# Nanobody mutations against a Bacteroides transmembrane protein

The target was a transmembrane protein from Bacteroides, possibly a single domain of it: MEVVNFIFCGIFITMYTAGWFFPKFRQYIKKNIWLDNLPGVLELIFLLNFSEYLFVEQWNWEYGEILSWVISILISLATYYWWDRLDRRTIKKHSKEI

Starting nanobody, numbered sequentially rather than by an antibody scheme: QVQLVESGGGVVQAGGSLRLSCAASGSTDDILIYAWYRQAPGNVRRLVAAIFRDSPVTNYEDSVRGRFTISRDNAENTVSLQMNSLKPEDTAIYYCNVYLEDFFGPGESDSWGQGTQVTVSS

The two are predicted to dock like this:
Amino acid sequence: MEVVNFIFCGIFITMYTAGWFFPKFRQYIKKNIWLDNLPGVLELIFLLNFSEYLFVEQWNWEYGEILSWVISILISLATYYWWDRLDRRTIKKHSKEI
Amino acid sequence: QVQLVESGGGVVQAGGSLRLSCAASGSTDDILIYAWYRQAPGNVRRLVAAIFRDSPVTNYEDSVRGRFTISRDNAENTVSLQMNSLKPEDTAIYYCNVYLEDFFGPGESDSWGQGTQVTVSS
């Protein structure tokens, strides 16, 4: 595993975590299509490399390459779905009865 | 510190339409959510619609969904509520609200307009 892949992991984790806790920061990220997609791209690259390392190189599974792609895409889609729904959760919590 | 000025209220026949507008001034970059609330006589102030300043994501009260549309113009720092197919039960004082939040901080606050009367007659 190359050091650069762990740097990518640190970046996307930090961006997603900060976006979870800080709605104003999340809105800033979502305004720019490049910044909005950056953590997802880095996550996919990391997941592909890490799952290939495990499934093919360490565990030597016969279909490890195919499993690597399938699992990586599924996790990335789940994260994207989660990220897309955060705004909806925030605005629904903003409800007052005065 | 955000100041709000509402306009567009009035009297209209049932089935008619009105467009409310709210202009924000001051520290408008801190605005996270624009909202419209309404208060009928003898009742509490309730949410009608909300929209993010920097996202198209909205939330509507069930009774107005499909009839009312919230929108905003970030260049003019305004939020609008288009009210169509108005009913007598929509009669209330409508308040503009902004929810402010710091970029990384825990600071949060609301600002409110003075309210505008909307009256829907039969």

All structures and outcomes described here were predicted by a model, and none was measured.

## The CDR2 and CDR3 contacts

The first candidate, D54Y with E101M, gave a large predicted loss against the starting design. Binder Asp54 had formed a salt bridge with target Lys31, and binder Glu101 had rested against target Pro23. The mutant could not be placed reliably on the target. Removing two acids near a lysine-rich surface may have hurt, but the mutations could not be judged separately.

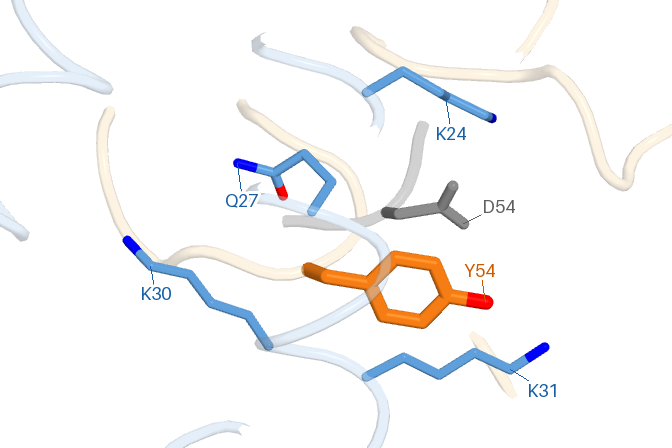
D54Y, with the old side chain gray, the new one orange, and target Lys24, Gln27, Lys30 and Lys31 blue. The close-ups each come from a single predicted structure, whose polar contacts are dashed; the description keeps to bonds found in a majority of the models.

For F103E with F104W, the predicted effect was negative. Binder Phe103 had lain against target Lys24, Phe25 and Tyr28, whereas glutamate reached only the lysine. Binder Trp104 kept its predecessor's contacts with target Phe22 and Phe25, so lost aromatic packing at 103 seemed the likelier cause.

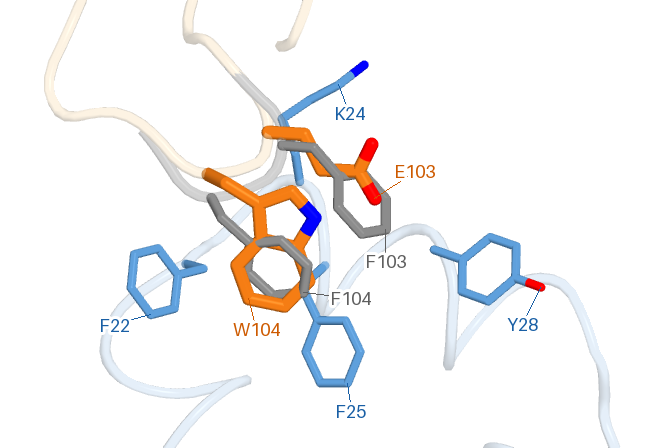
F103E and F104W beside target Phe22, Lys24, Phe25 and Tyr28.

Pairing A50L with E101M brought a large predicted loss. Binder Ala50 had touched target Ile91, and binder Glu101 target Pro23, but no dependable model of the new complex emerged. Leucine may have been too bulky for the alanine's space, although E101M had now appeared in two failed candidates.

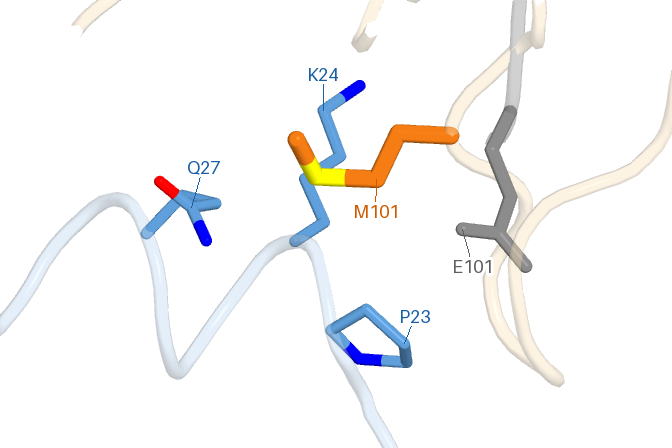
E101M near target Pro23, Lys24 and Gln27.

I31Q with S55L left the prediction essentially unchanged, and the starting sequence remained the working design. Binder residue 31 hydrogen-bonded to target Lys24 through the backbone, a bond that survived the change of side chain. Binder Leu55 traded serine's hydrogen bond to target Asp87 for packing against target Gln27, Lys30 and Asp87, perhaps an even exchange.

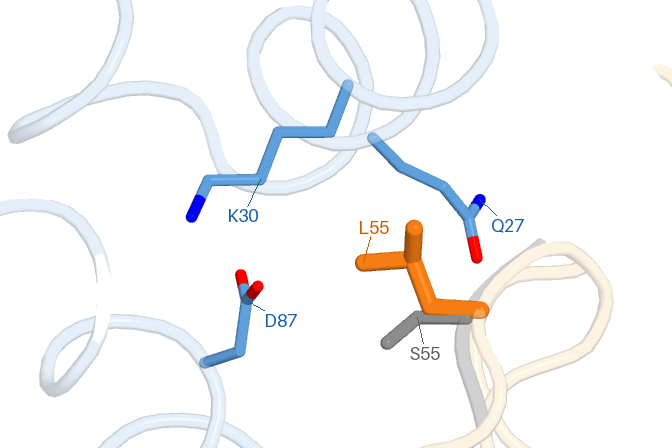
S55L among target Gln27, Lys30 and Asp87.

Y99R with E101M produced a predicted gain and became the working design. Binder Arg99 preserved tyrosine's packing against target His94 and added a salt bridge to target Glu97. Binder Met101 touched target Lys24 as well as Pro23. Elsewhere, binder Asn97 gained a hydrogen bond to target His94, while binder Glu108 now sat near the similarly charged target Glu97. The salt bridge was a plausible source of the gain, though not an isolated one. Methionine's acceptance here shifted suspicion for the earlier losses toward D54Y and A50L.

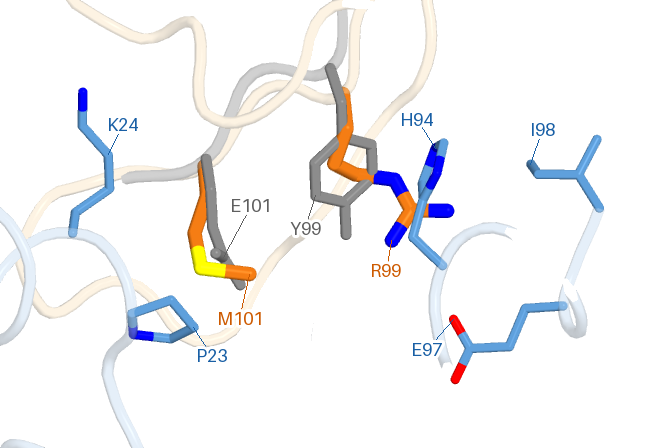
Y99R and E101M with target Pro23, Lys24, His94, Glu97 and Ile98.

## Binder Leu32 and the other loops

L32A with E108G led to a large predicted loss and no trustworthy binding pose. Binder Leu32 had packed against target Pro23 and Lys24, which alanine may have been too short to cover. Glycine at binder position 108 removed the acid near target Glu97, but could also have made CDR3 too flexible.

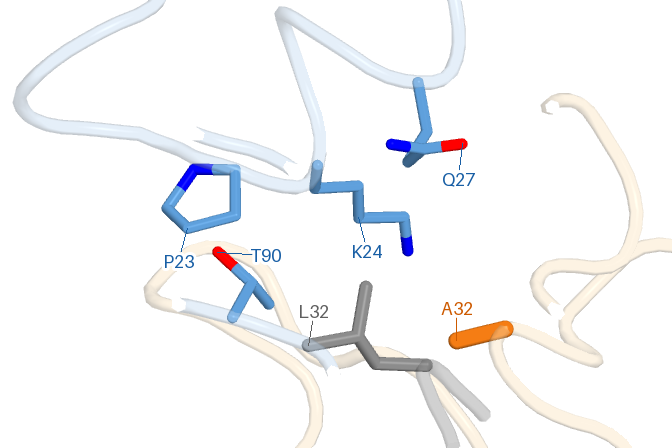
L32A near target Pro23, Lys24, Gln27 and Thr90.

The predicted effect of L32F with D54Y was negative. Binder Phe32 kept leucine's contacts and extended to target Gln27, Thr90 and His94. Binder Tyr54 lay along target Gln27, Lys30 and Lys31, but lacked aspartate's salt bridge to the last of these. The added packing apparently did not make up for the lost charge pair or for a poorer fit of the larger rings.

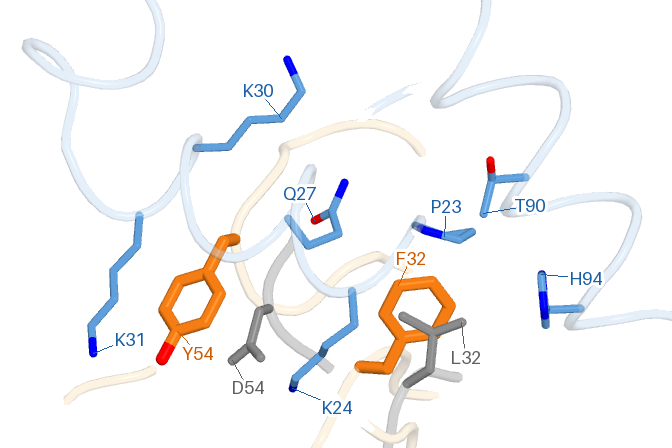
L32F and D54Y with target Pro23, Lys24, Gln27, Lys30, Lys31, Thr90 and His94.

F104I with E108Q yielded a predicted gain, and both mutations were carried forward. Binder Ile104 still packed against target Phe22 and Phe25, and neighboring binder Phe103 acquired a hydrogen bond between its backbone and that of target Phe25. Binder Gln108 only grazed target Glu97, with no negative charge to repel it. Better seating of the loop, relief of repulsion, or both could explain the result.

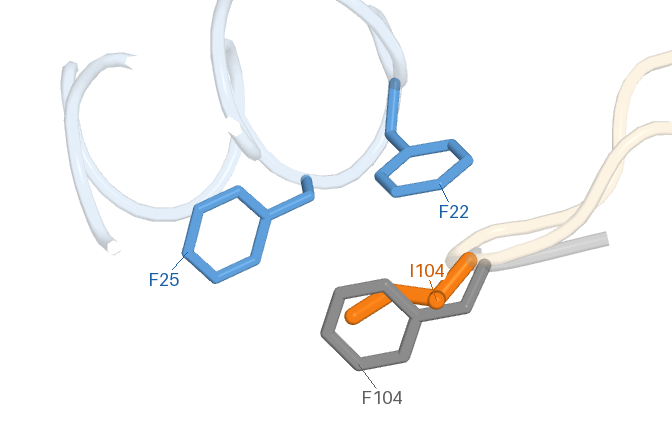
F104I against target Phe22 and Phe25.

Combining L32Y with F52L caused a large predicted loss. Binder Tyr32 reached target Gln27 but let go of target Pro23. Binder Phe52 had spanned target Gln27, Asp87, Thr90 and Ile91, of which leucine retained only Asp87 and Ile91. The hydrogen bonds from binder Asn97 and Phe103 also disappeared, suggesting that the disturbance had spread to CDR3.

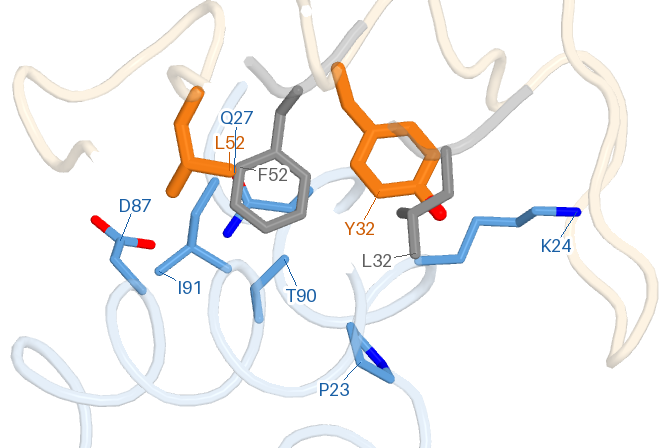
F52L and L32Y with target Pro23, Lys24, Gln27, Asp87, Thr90 and Ile91.

## CDR2 and the target helices

S55T with M101Q had a positive predicted effect, and the working design took on both. Binder Ser55 had hydrogen-bonded to target Asp87. Threonine instead made side-chain and backbone hydrogen bonds with target Gln27 and packed against target Gln27 and Lys30. Binder Gln101 kept contact with target Lys24 but not Pro23. Threonine's combination of a hydroxyl and a methyl group probably suited this partly polar site, although its contribution was not tested alone.

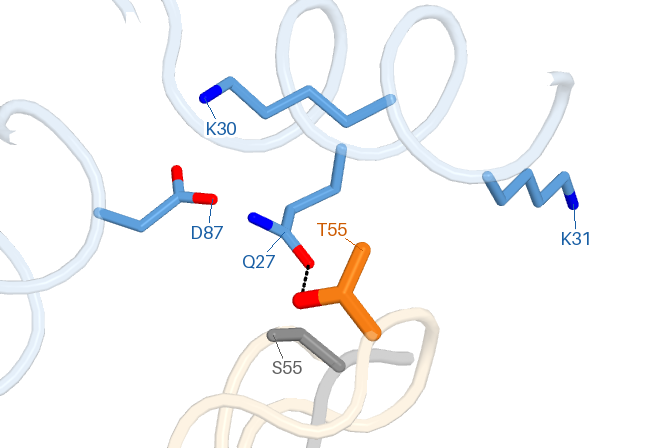
S55T among target Gln27, Lys30, Lys31 and Asp87.

For F52Y with G105Y, the predicted effect was strongly negative. Binder Tyr52 kept all of phenylalanine's packing and added hydrogen bonds to the backbone of target Asp87 and Ile91. Binder residue 105 hardly reached target Phe22 before or after. However, binder Gln101 lost its contact with target Lys24, and binder Ile104 its contact with target Phe22. Accommodating either tyrosine may have displaced CDR3 at a cost the new bonds could not repay.

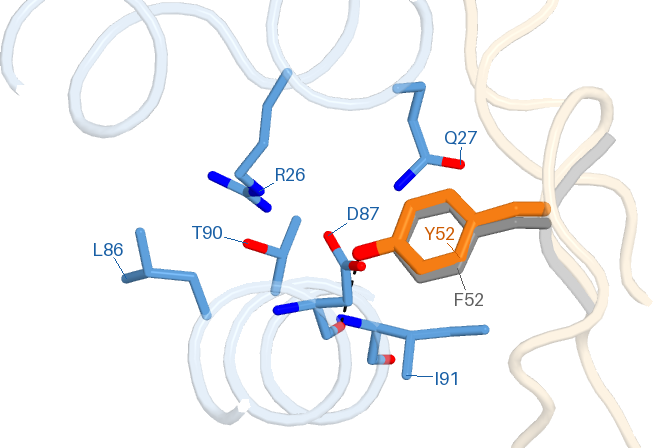
F52Y with target Arg26, Gln27, Leu86, Asp87, Thr90 and Ile91.

The candidate carrying F52Q and V57T showed a predicted loss. Binder Gln52 hydrogen-bonded to target Gln27 and the backbone of target Asp87, but no longer touched target Thr90. Binder Thr57 added target Arg88 to valine's contact with target Asp87. Meanwhile, binder Thr55 lost its hydrogen bonds to target Gln27, so glutamine may have competed for that partner while supplying less nonpolar surface than the ring.

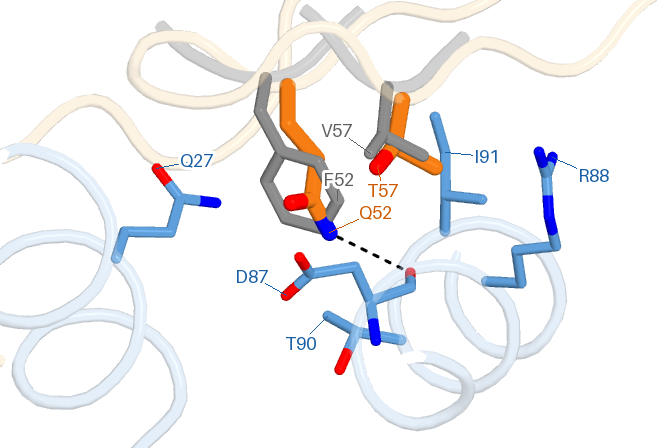
F52Q and V57T beside target Gln27, Asp87, Arg88, Thr90 and Ile91.

V57N with N97W resulted in a large predicted loss. Binder Val57 had rested on target Asp87, which asparagine scarcely reached, and adjacent binder Thr58 lost a backbone hydrogen bond to target Arg88. Binder Trp97 replaced a hydrogen bond to target His94 with packing, and binder Tyr37 lost contact with that histidine. The large indole may have crowded this site while CDR2 loosened.

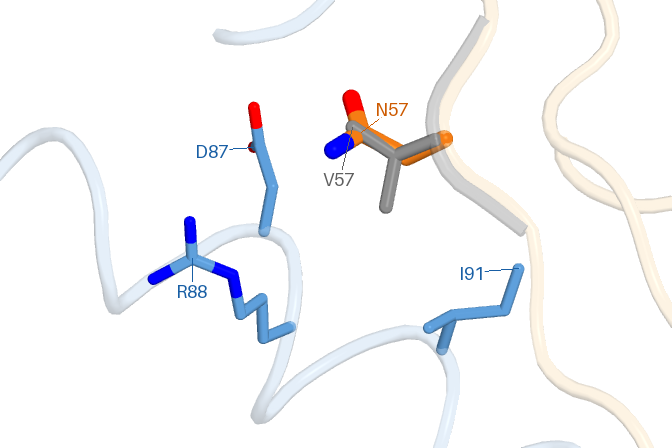
V57N near target Asp87, Arg88 and Ile91.

## The surface around target Lys24 and Gln27

With L32H and T55I, the predicted effect was negative. Binder His32 touched target Pro23 and Lys24, as leucine had. Binder Ile55 packed against target Gln27 and Asp87 but made neither of threonine's hydrogen bonds, pointing to the missing hydroxyl as one possible cause. A salt bridge that binder Asp54 made with target Lys24 in the working design was also lost.

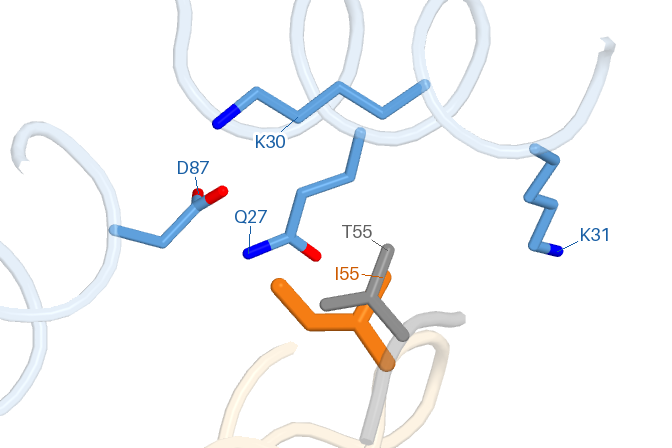
T55I among target Gln27, Lys30, Lys31 and Asp87.

F52L with the reversion I104F gave a predicted loss. Binder Leu52 fell short of target Thr90, and binder Ile33 came away from target Ile91. Binder Phe104 still met target Phe22 and Phe25, but the backbone bond between binder Phe103 and target Phe25 vanished. Either mutation could have been responsible, and new hydrogen bonds from binder Thr55 and Gln108 evidently did not compensate.

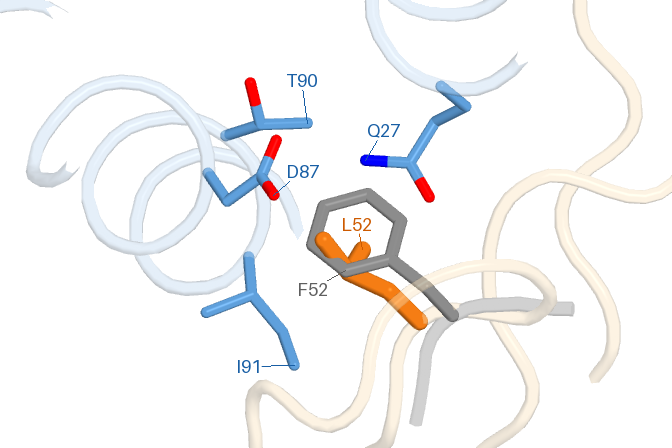
F52L against target Gln27, Asp87, Thr90 and Ile91.

A35Y with T55H had a strongly negative predicted effect. Binder Ala35 had only brushed target His94, while binder Thr55 had been hydrogen-bonded to target Gln27. Either new ring might have been hard to accommodate, but the modelled complex was too uncertain for its contacts to explain the loss.

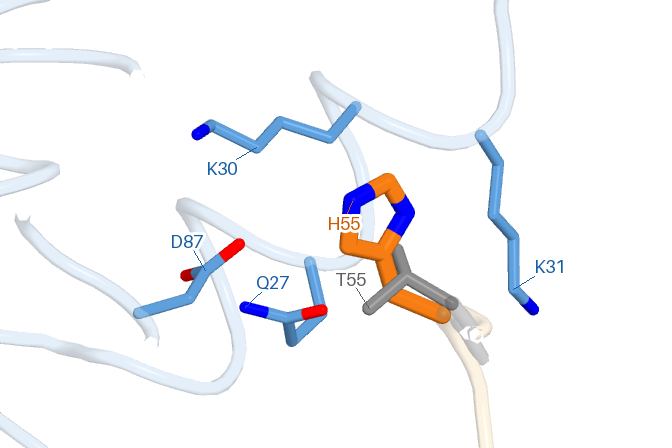
T55H near target Gln27, Lys30, Lys31 and Asp87.

D30Q with T55N came out as a predicted loss. Binder residue 30 made only marginal contact with target Lys24 in either form. Binder Asn55 hydrogen-bonded to target Gln27 and Asp87, yet lacked threonine's backbone bond and its packing against target Gln27 and Lys30. That looser fit may have mattered, as may the removal of an acid near a target lysine.

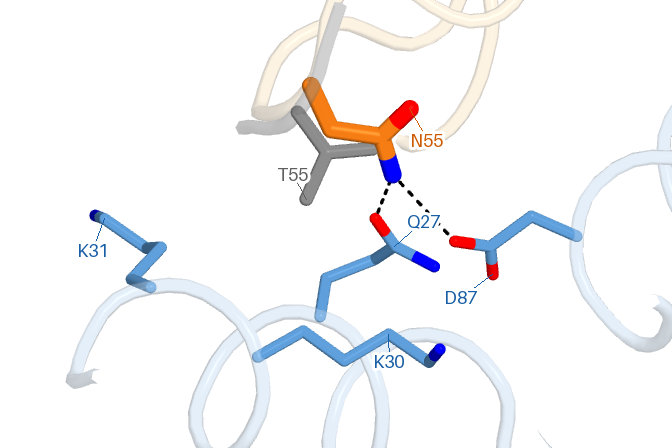
T55N beside target Gln27, Lys30, Lys31 and Asp87.

## The whole interface

The best design carried S55T, Y99R, E101Q, F104I and E108Q. It represented a large predicted gain over the start, and its interface was modelled with confidence.

Final sequence: QVQLVESGGGVVQAGGSLRLSCAASGSTDDILIYAWYRQAPGNVRRLVAAIFRDTPVTNYEDSVRGRFTISRDNAENTVSLQMNSLKPEDTAIYYCNVRLQDFIGPGQSDSWGQGTQVTVSS

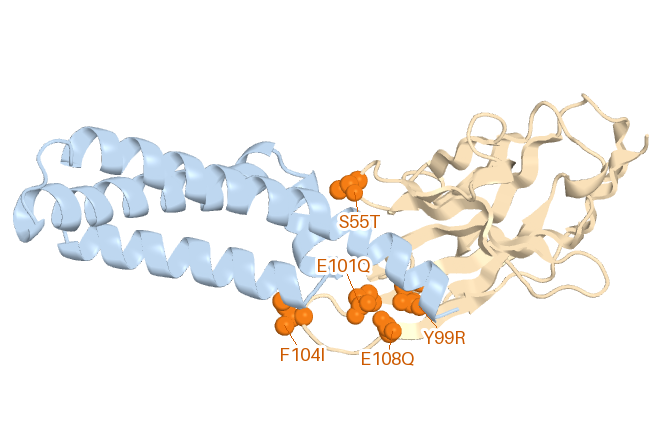
The final complex, with the target pale blue, the binder pale orange, and side chains that differ from the start as orange spheres.

The predictions favored a binder built around nonpolar contacts. Binder Phe52 bridged target Gln27 and the helix bearing target Asp87, Thr90 and Ile91, with binder Ile33 and the small Ala50 also against that isoleucine. Binder Leu32 covered target Pro23 and Lys24. An aromatic residue at binder position 103 and a branched hydrophobic one at 104 met the patch of target Phe22, Phe25 and Tyr28.

Around these contacts, the predictions favored well-matched polar groups on the binder: an acid at 54 near the target lysines, threonine at 55 for target Gln27, asparagine at 97 for target His94, and arginine at 99 with a neutral residue at 108 near target Glu97.

They disfavored replacing binder Leu32 or Phe52, putting an acid at 103, or adding bulk at 35, 50 or 97, although mutations always came in pairs and each individual preference remained an inference. Extra packing or hydrogen bonds repeatedly failed to bring a predicted gain when established contacts were lost in exchange.